A binder for this HTH cro/C1-type domain-containing protein faces a mixed surface. The site is largely helical, with greasy methionine, valine and leucine side chains lying among charged ones. The problem is to cover the nonpolar parts without stranding a charge or crowding the backbone.

Target sequence: MSKLKGYRVMLGLTQKELSDKLGISLQSYNNKETGKNAFNDRERLAIRDMVKQVKSDITIDELFYQD

Starting nanobody (VHH): QVQLQESGGGLVQAGGSLRLSCAASGNISSPIGMGWYRQAPGKEREFVAGILEDGETFYADSVKGRFTISRDNAKNTVYLQMNSLKPEDTAVYYCAVIQYPSRNPYGEIIYWGQGTQVTVSS

Co-folded model of the target and the binder:
């Protein structure tokens, strides 16, 4: 399980729900979470800020570049 | 389908302890994670504690050091030991499980329990 996927699960969000919060389609989100496309800077920052509820010292590197 | 049965809530004085239990039953094949969330009146639901399928645990900053999540792998049951309770911990506590339906890897489903009230008096 990727770090991003695990943290999204801990936030209690499906891919659809997180895609809605980011303002992108479910398919776009799935392509990004599975590594087919890259998240942009706005998306990465928004996700990191949400994940701070779960892990206050979370970093962009841990979320997107470690697994 | 997955059914969640929560128990252990109640009224307790500040500084006290409670242990919540959540038994998951039904078609549980490969849960991605289980967790506890809470909602106080007039506020949005917030994450409290969670445990991933690999056993890694997570805690909201407001509860770290006071609450402990654990899982009985044989029973599909997750527990939340809540110590040093404060009035601001007063909320309805919900258990949740997230997993894929057995034949749809895109169709993640979150199953929510009905909630159990925890009230911490000063």
């Amino acid at each position: 399980m990727s770090k991003l996927k695990g943290y999204r699960v801990m936030l209690g969000l499906t891919q659809k729900e997180l895609s809605d919060k980011l303002g992108i389609s479910l398919q776009s989100y799935n392509n990004k979470e599975t590594g087919k496309n890259a998240f942009n800077d706005r998306e990465r920052l928004a996700i990191r800020d949400m994940v701070k509820q779960v892990k206050s010292d979370i970093t962009i590197d841990e979320l997107f570049y470690q697994d | 389908q997955v059914q969640l049965q929560e128990s252990g809530g109640g009224l307790v004085q500040a500084g006290g302890s409670l242990r919540l239990s959540c038994a998951a039953s039904g078609n549980i094949s490969s849960p991605i994670g289980m967790g506890w969330y809470r909602q106080a009146p007039g506020k949005e639901r917030e994450f409290v504690a969670g445990i991933l399928e690999d056993g890694e645990t997570f805690y909201a900053d407001s509860v770290k050091g006071r609450f402990t999540i654990s899982r009985d792998n044989a029973k599909n049951t997750v527990y939340l030991q809540m110590n040093s309770l404060k009035p601001e911990d007063t909320a309805v506590y919900y258990c949740a499980v997230i997993q894929y339906p057995s034949r749809n890897p895109y169709g993640e489903i979150i199953y929510w329990g009905q909630g159990t009230q925890v009230t911490v008096s000063s």

Numbering runs sequentially along each chain, without an antibody scheme, and every swap is in the binder. All structures and binding effects here are predicted by computation, not measured at the bench.

## Mutant 1: Tyr106Trp

Tyr106Trp leaves predicted binding about the same. In CDR3, the tyrosine rests on target Asn30, while the larger tryptophan lies against target Leu26 and Gln27. One contact is traded for others, and the starting sequence remains the working design.

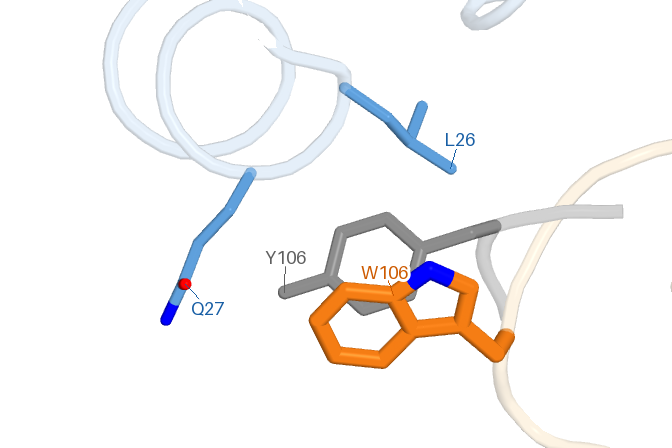
Tyr106Trp near target Leu26 and Gln27, the old binder overlaid on the new pose, with the old side chain gray, the new orange and target residues blue. Throughout, dashed lines are the polar contacts of just the one model drawn; the text goes by what most predictions agree on, which may be fewer bonds.

## Mutant 2: Gly50Asn

Gly50Asn gives a poorer predicted binder. This CDR2 glycine only grazes target Met10, and with asparagine the complex cannot be placed reliably. Glycine has no side chain, so it may be leaving room that the methionine needs.

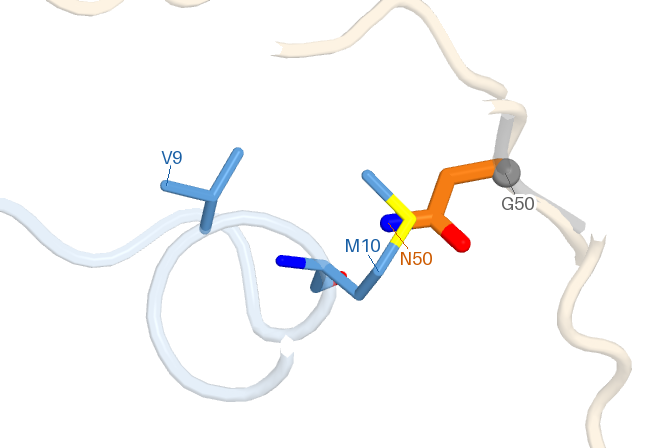
Gly50Asn, overlaid on the earlier pose, with target Val9 and Met10.

## Mutant 3: Tyr100His and Tyr106Trp

Pairing Tyr100His with Tyr106Trp makes no real difference to the prediction. In CDR3, Tyr100 brushes target Lys5, whereas histidine finds no lasting partner. Trp106 now covers target Leu26, Gln27 and Asn30, but the pair earns no place in the working design.

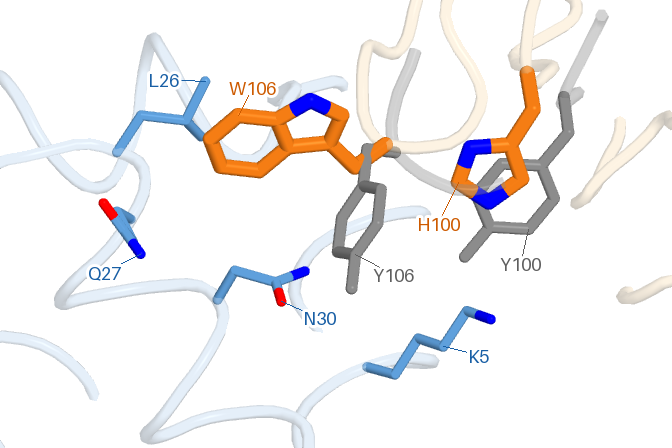
Tyr100His and Tyr106Trp with target Lys5, Leu26, Gln27 and Asn30.

## Mutant 4: Tyr59Arg and Tyr106Pro

With Tyr59Arg and Tyr106Pro, predicted binding is essentially unchanged. CDR2 position 59 skims target Val54 either way, and proline keeps the contact with target Asn30, suggesting that it needs no aromatic ring. Binder Asp61 adds a hydrogen bond to the backbone of target Ser56. Neither swap is kept.

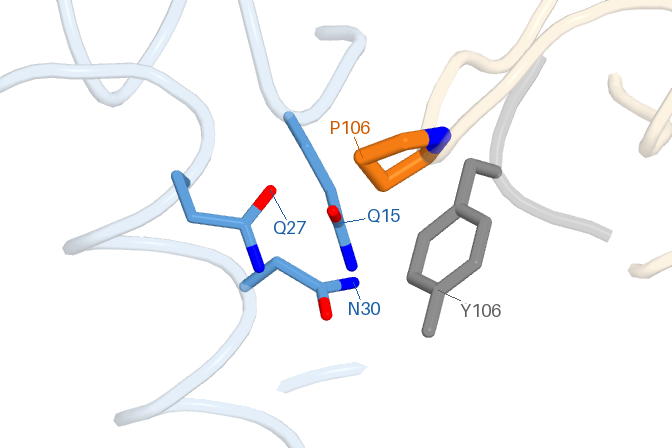
Tyr106Pro with target Gln15, Gln27 and Asn30.

## Mutant 5: Gly50Asn and Phe58Thr

The mutant carrying Gly50Asn and Phe58Thr is a poorer predicted binder. Phe58, in CDR2, normally lies against target Tyr7, Met10 and Val54, and no dependable pose remains. Gly50Asn is harmful alone, so threonine's share is unclear.

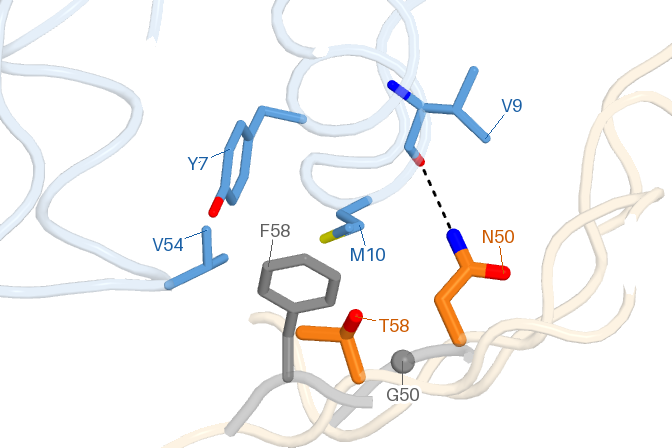
Gly50Asn and Phe58Thr with target Tyr7, Val9, Met10 and Val54.

## Mutant 6: Gly50Tyr and Ile51Val

Gly50Tyr with Ile51Val yields a poorer predicted binder, with an uncertain pose. Both original CDR2 residues touch target Met10 only lightly. Crowding by the tyrosine ring seems likelier than harm from trimming isoleucine, though the two are not separated.

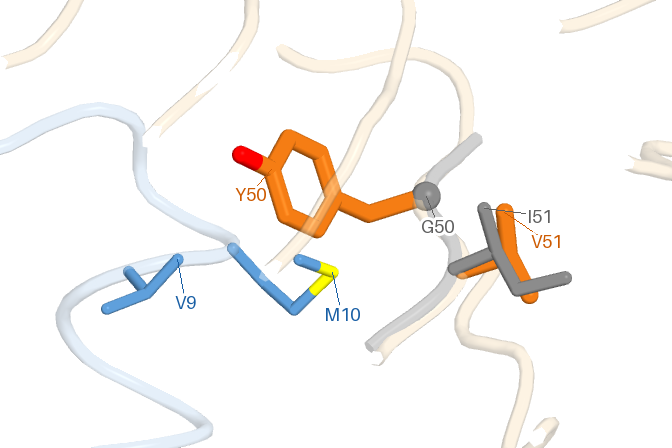
Gly50Tyr and Ile51Val, overlaid on the earlier pose, with target Val9 and Met10.

## Mutant 7: Phe58Tyr and Ile110Glu

Together, Phe58Tyr and Ile110Glu make a far poorer predicted binder, whose placement is unresolved. One adds a hydroxyl to the ring beside target Tyr7, Met10 and Val54. The other puts a charge where CDR3's isoleucine covers the target loop of Gly12, Leu13 and Thr14. Either could bury a polar group without a partner.

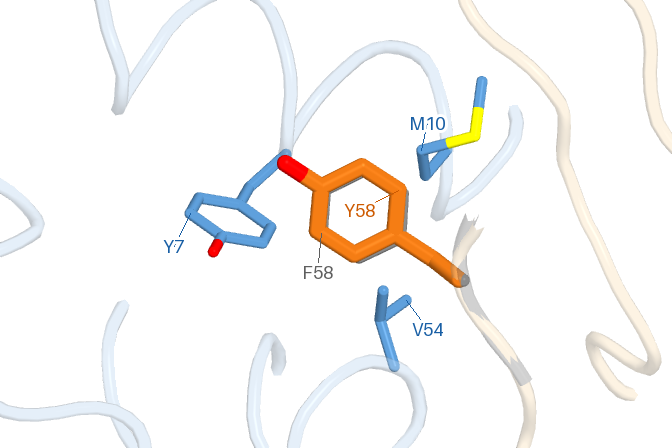
Phe58Tyr, overlaid on the earlier pose, with target Tyr7, Met10 and Val54.

## Mutant 8: Glu108Asn

Glu108Asn is a poorer predicted binder. The CDR3 glutamate forms a salt bridge with target Arg8, hydrogen-bonds to the Gln15 backbone and leans on Thr14 and Gln15. Shorter, neutral asparagine cannot make that salt bridge, and the pose becomes doubtful. The acid appears valuable despite the like charge of nearby target Glu33.

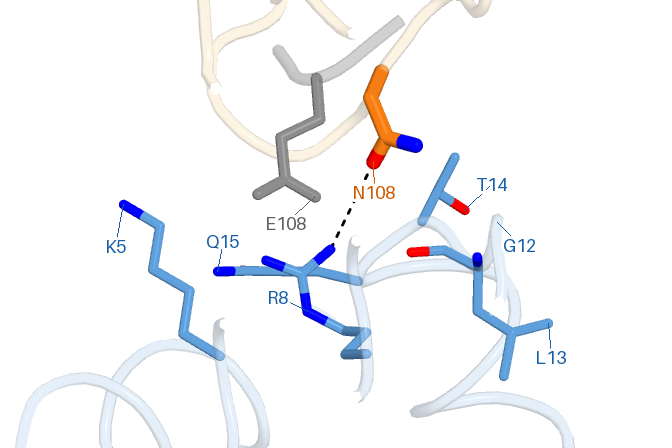
Glu108Asn with target Arg8, Thr14 and Gln15.

## Mutant 9: Ile32Glu and Leu52Arg

Ile32Glu plus Leu52Arg is neither a better nor a poorer predicted binder. Both original residues touch target Val9. Glu32, in CDR1, makes no stable contact, while Arg52, in CDR2, loses Val9 but keeps target Gly6 and Met10, plausibly through its aliphatic stem. The working design stands.

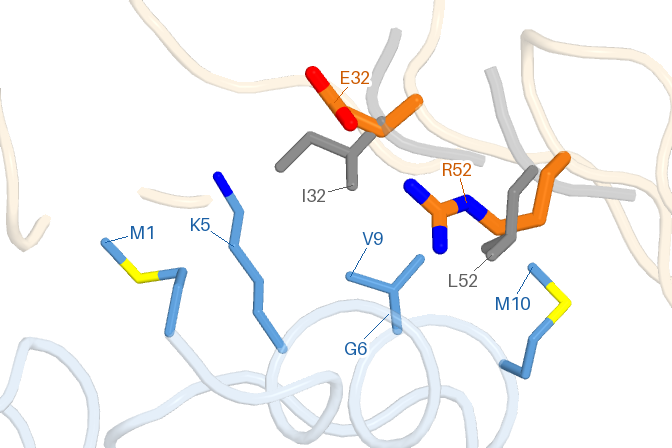
Ile32Glu and Leu52Arg with target Gly6, Val9 and Met10.

## Mutant 10: Gly50Ile and Ile110Pro

A poorer predicted binder results from Gly50Ile and Ile110Pro, and no trustworthy pose emerges. Isoleucine adds bulk beside target Met10, while proline could distort the backbone facing target Gly12 to Thr14. Either might be responsible.

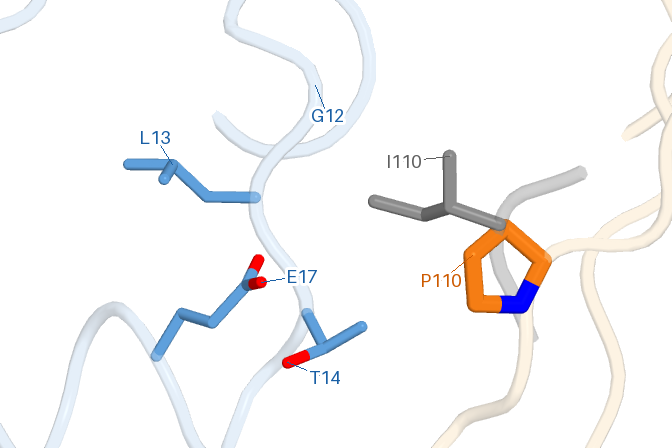
Ile110Pro with target Gly12, Leu13, Thr14 and Glu17.

## Mutant 11: Gly33Pro and Tyr59Phe

Gly33Pro and Tyr59Phe leave the prediction roughly level and are not retained. Before and after, CDR1 position 33 just reaches target Val9, and position 59 just reaches target Val54. Such marginal contacts probably offer little to gain or lose.

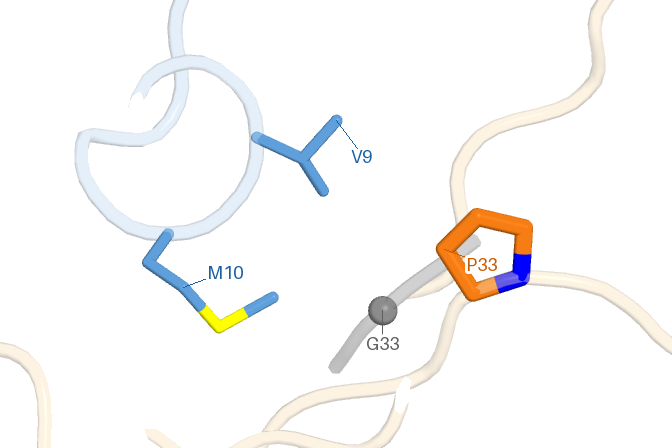
Gly33Pro with target Val9 and Met10.

## Mutant 12: Ile110Val

Ile110Val is a better predicted binder and becomes the working design. Isoleucine presses on target Gly12, Leu13 and Thr14. Valine, one carbon smaller, only brushes these and Glu17, while binder Leu52 picks up target Met1. Less bulk may let the nanobody settle more comfortably against the loop.

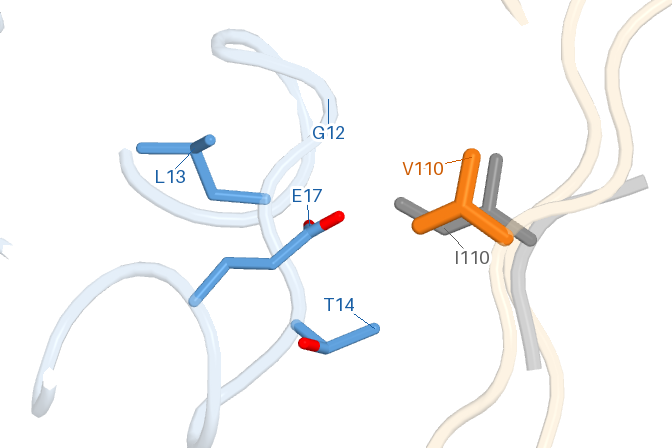
Ile110Val with target Gly12, Leu13, Thr14 and Glu17.

## Mutant 13: Glu108Trp

Glu108Trp produces a far poorer predicted binder, with no convincing pose. A bulky, uncharged ring replaces the carboxylate that holds target Arg8 and the Gln15 backbone. As with asparagine, the lost charge is a likely cause, perhaps compounded here by crowding.

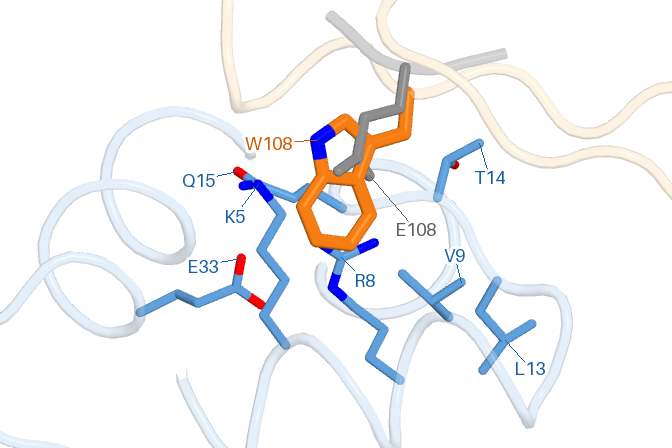
Glu108Trp, overlaid on the earlier pose, with target Arg8, Thr14, Gln15 and Glu33.

## Mutant 14: Phe58Asn and Gly107Glu

Combining Phe58Asn and Gly107Glu gives a better predicted binder, and both enter the working design. Asn58 keeps target Met10 and Val54 but gives up Tyr7, and binder Tyr37 loses target Gly12. CDR3 position 107 has no persistent contact as either residue. The contacts do not explain the gain, and neither swap can claim it alone.

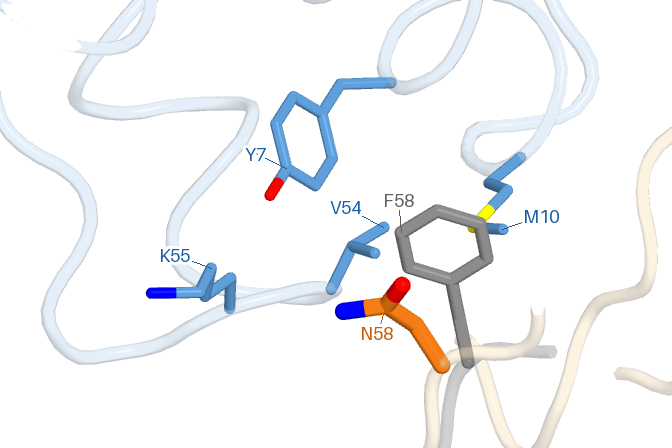
Phe58Asn with target Tyr7, Met10, Val54 and Lys55.

## Mutant 15: Ile32Pro and Gly50Val

With Ile32Pro and Gly50Val, the nanobody is a far poorer predicted binder and lacks a reliable pose. Proline replaces a side chain that now rests on target Met1 and Val9, and may bend CDR1. Valine again fills the space beside target Met10. Their effects cannot be disentangled.

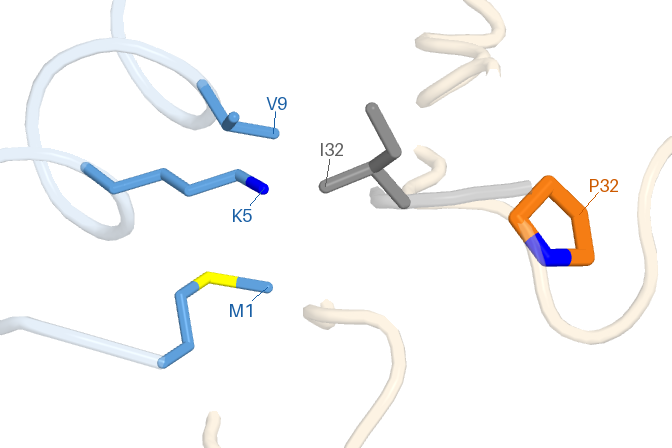
Ile32Pro, overlaid on the earlier pose, with target Met1, Lys5 and Val9.

## Mutant 16: Tyr106Phe

Predicted binding hardly moves with Tyr106Phe, so tyrosine stays. In the working design it touches target Leu26 and Asn30, while phenylalanine keeps only Asn30. The hydroxyl appears dispensable at this tolerant position.

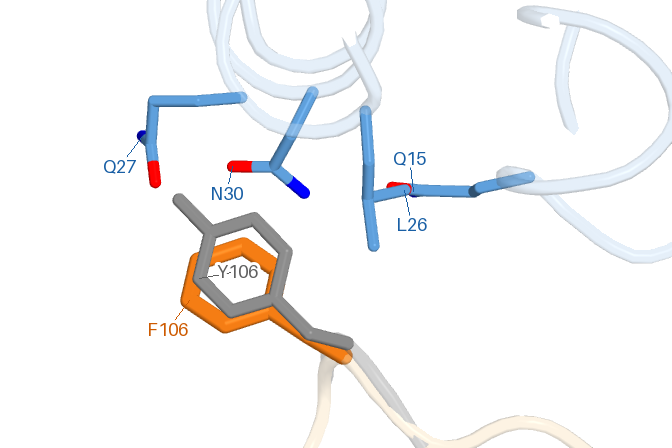
Tyr106Phe with target Gln15, Leu26, Gln27 and Asn30.

## Mutant 17: Ile32Asp and Tyr100Gln

Ile32Asp with Tyr100Gln makes a better predicted binder, and both are kept. Asp32 retains the contacts with target Met1 and Val9 and adds a salt bridge to Lys5. Position 100 gives up its hydrogen bond to that lysine, with glutamine merely grazing target Gln15. Binder Tyr37 regains target Gly12, Pro105 gains target Leu26 and Asn30, and Ile98 loses target Thr14.

The new charge pair is a plausible reason, though it is not isolated. Glu32 made no such bridge in a different background, so charge alone may not suffice.

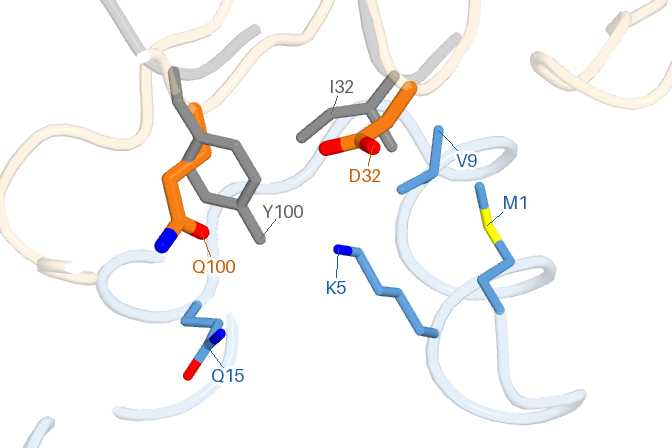
Ile32Asp and Tyr100Gln with target Met1, Lys5, Val9 and Gln15.

## What this target wants

The best design overall carries Ile32Asp, Phe58Asn, Tyr100Gln, Gly107Glu and Ile110Val. It is a far better predicted binder than the start, with a confidently modelled interface.

Final sequence: QVQLQESGGGLVQAGGSLRLSCAASGNISSPDGMGWYRQAPGKEREFVAGILEDGETNYADSVKGRFTISRDNAKNTVYLQMNSLKPEDTAVYYCAVIQQPSRNPYEEIVYWGQGTQVTVSS

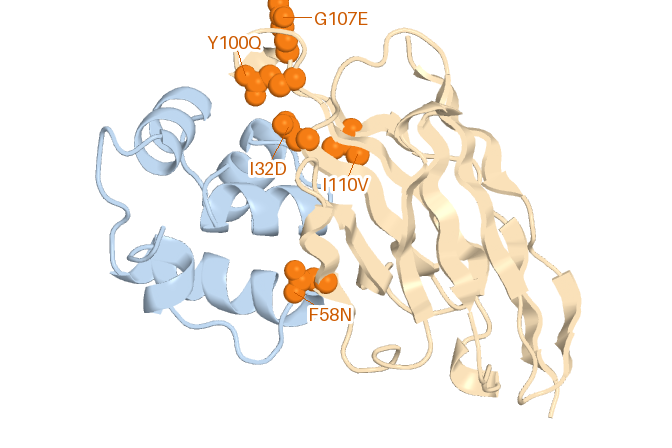
The final complex, with the target pale blue, the binder pale orange and side chains that differ from the start as orange spheres.

The predictions favor close cover around target Met10. Binder Phe47, Leu52 and Asn58 surround its side chain, and framework Tyr37 hydrogen-bonds to its backbone. Leu52 and Ile98 cover target Val9, while Phe47 and Asn58 reach target Val54. Position 58 need not be aromatic.

Around this patch, the predictions favor acids facing the target's basic residues: binder Glu108 with Arg8, Asp32 with Lys5 and Glu56 with Lys3. Binder Asp61 also hydrogen-bonds to target Ser56. Of these, Glu108 has the most direct support. At position 110, small nonpolar valine is preferred to isoleucine, while positions 59 and 106 tolerate variety.

Avoid replacing Glu108 with a neutral residue or adding a side chain at Gly50, where every mutant tried is a poorer predicted binder. Glutamate or proline at 110, tyrosine or threonine at 58 and proline at 32 also warrant caution, although each appears only alongside another suspect swap.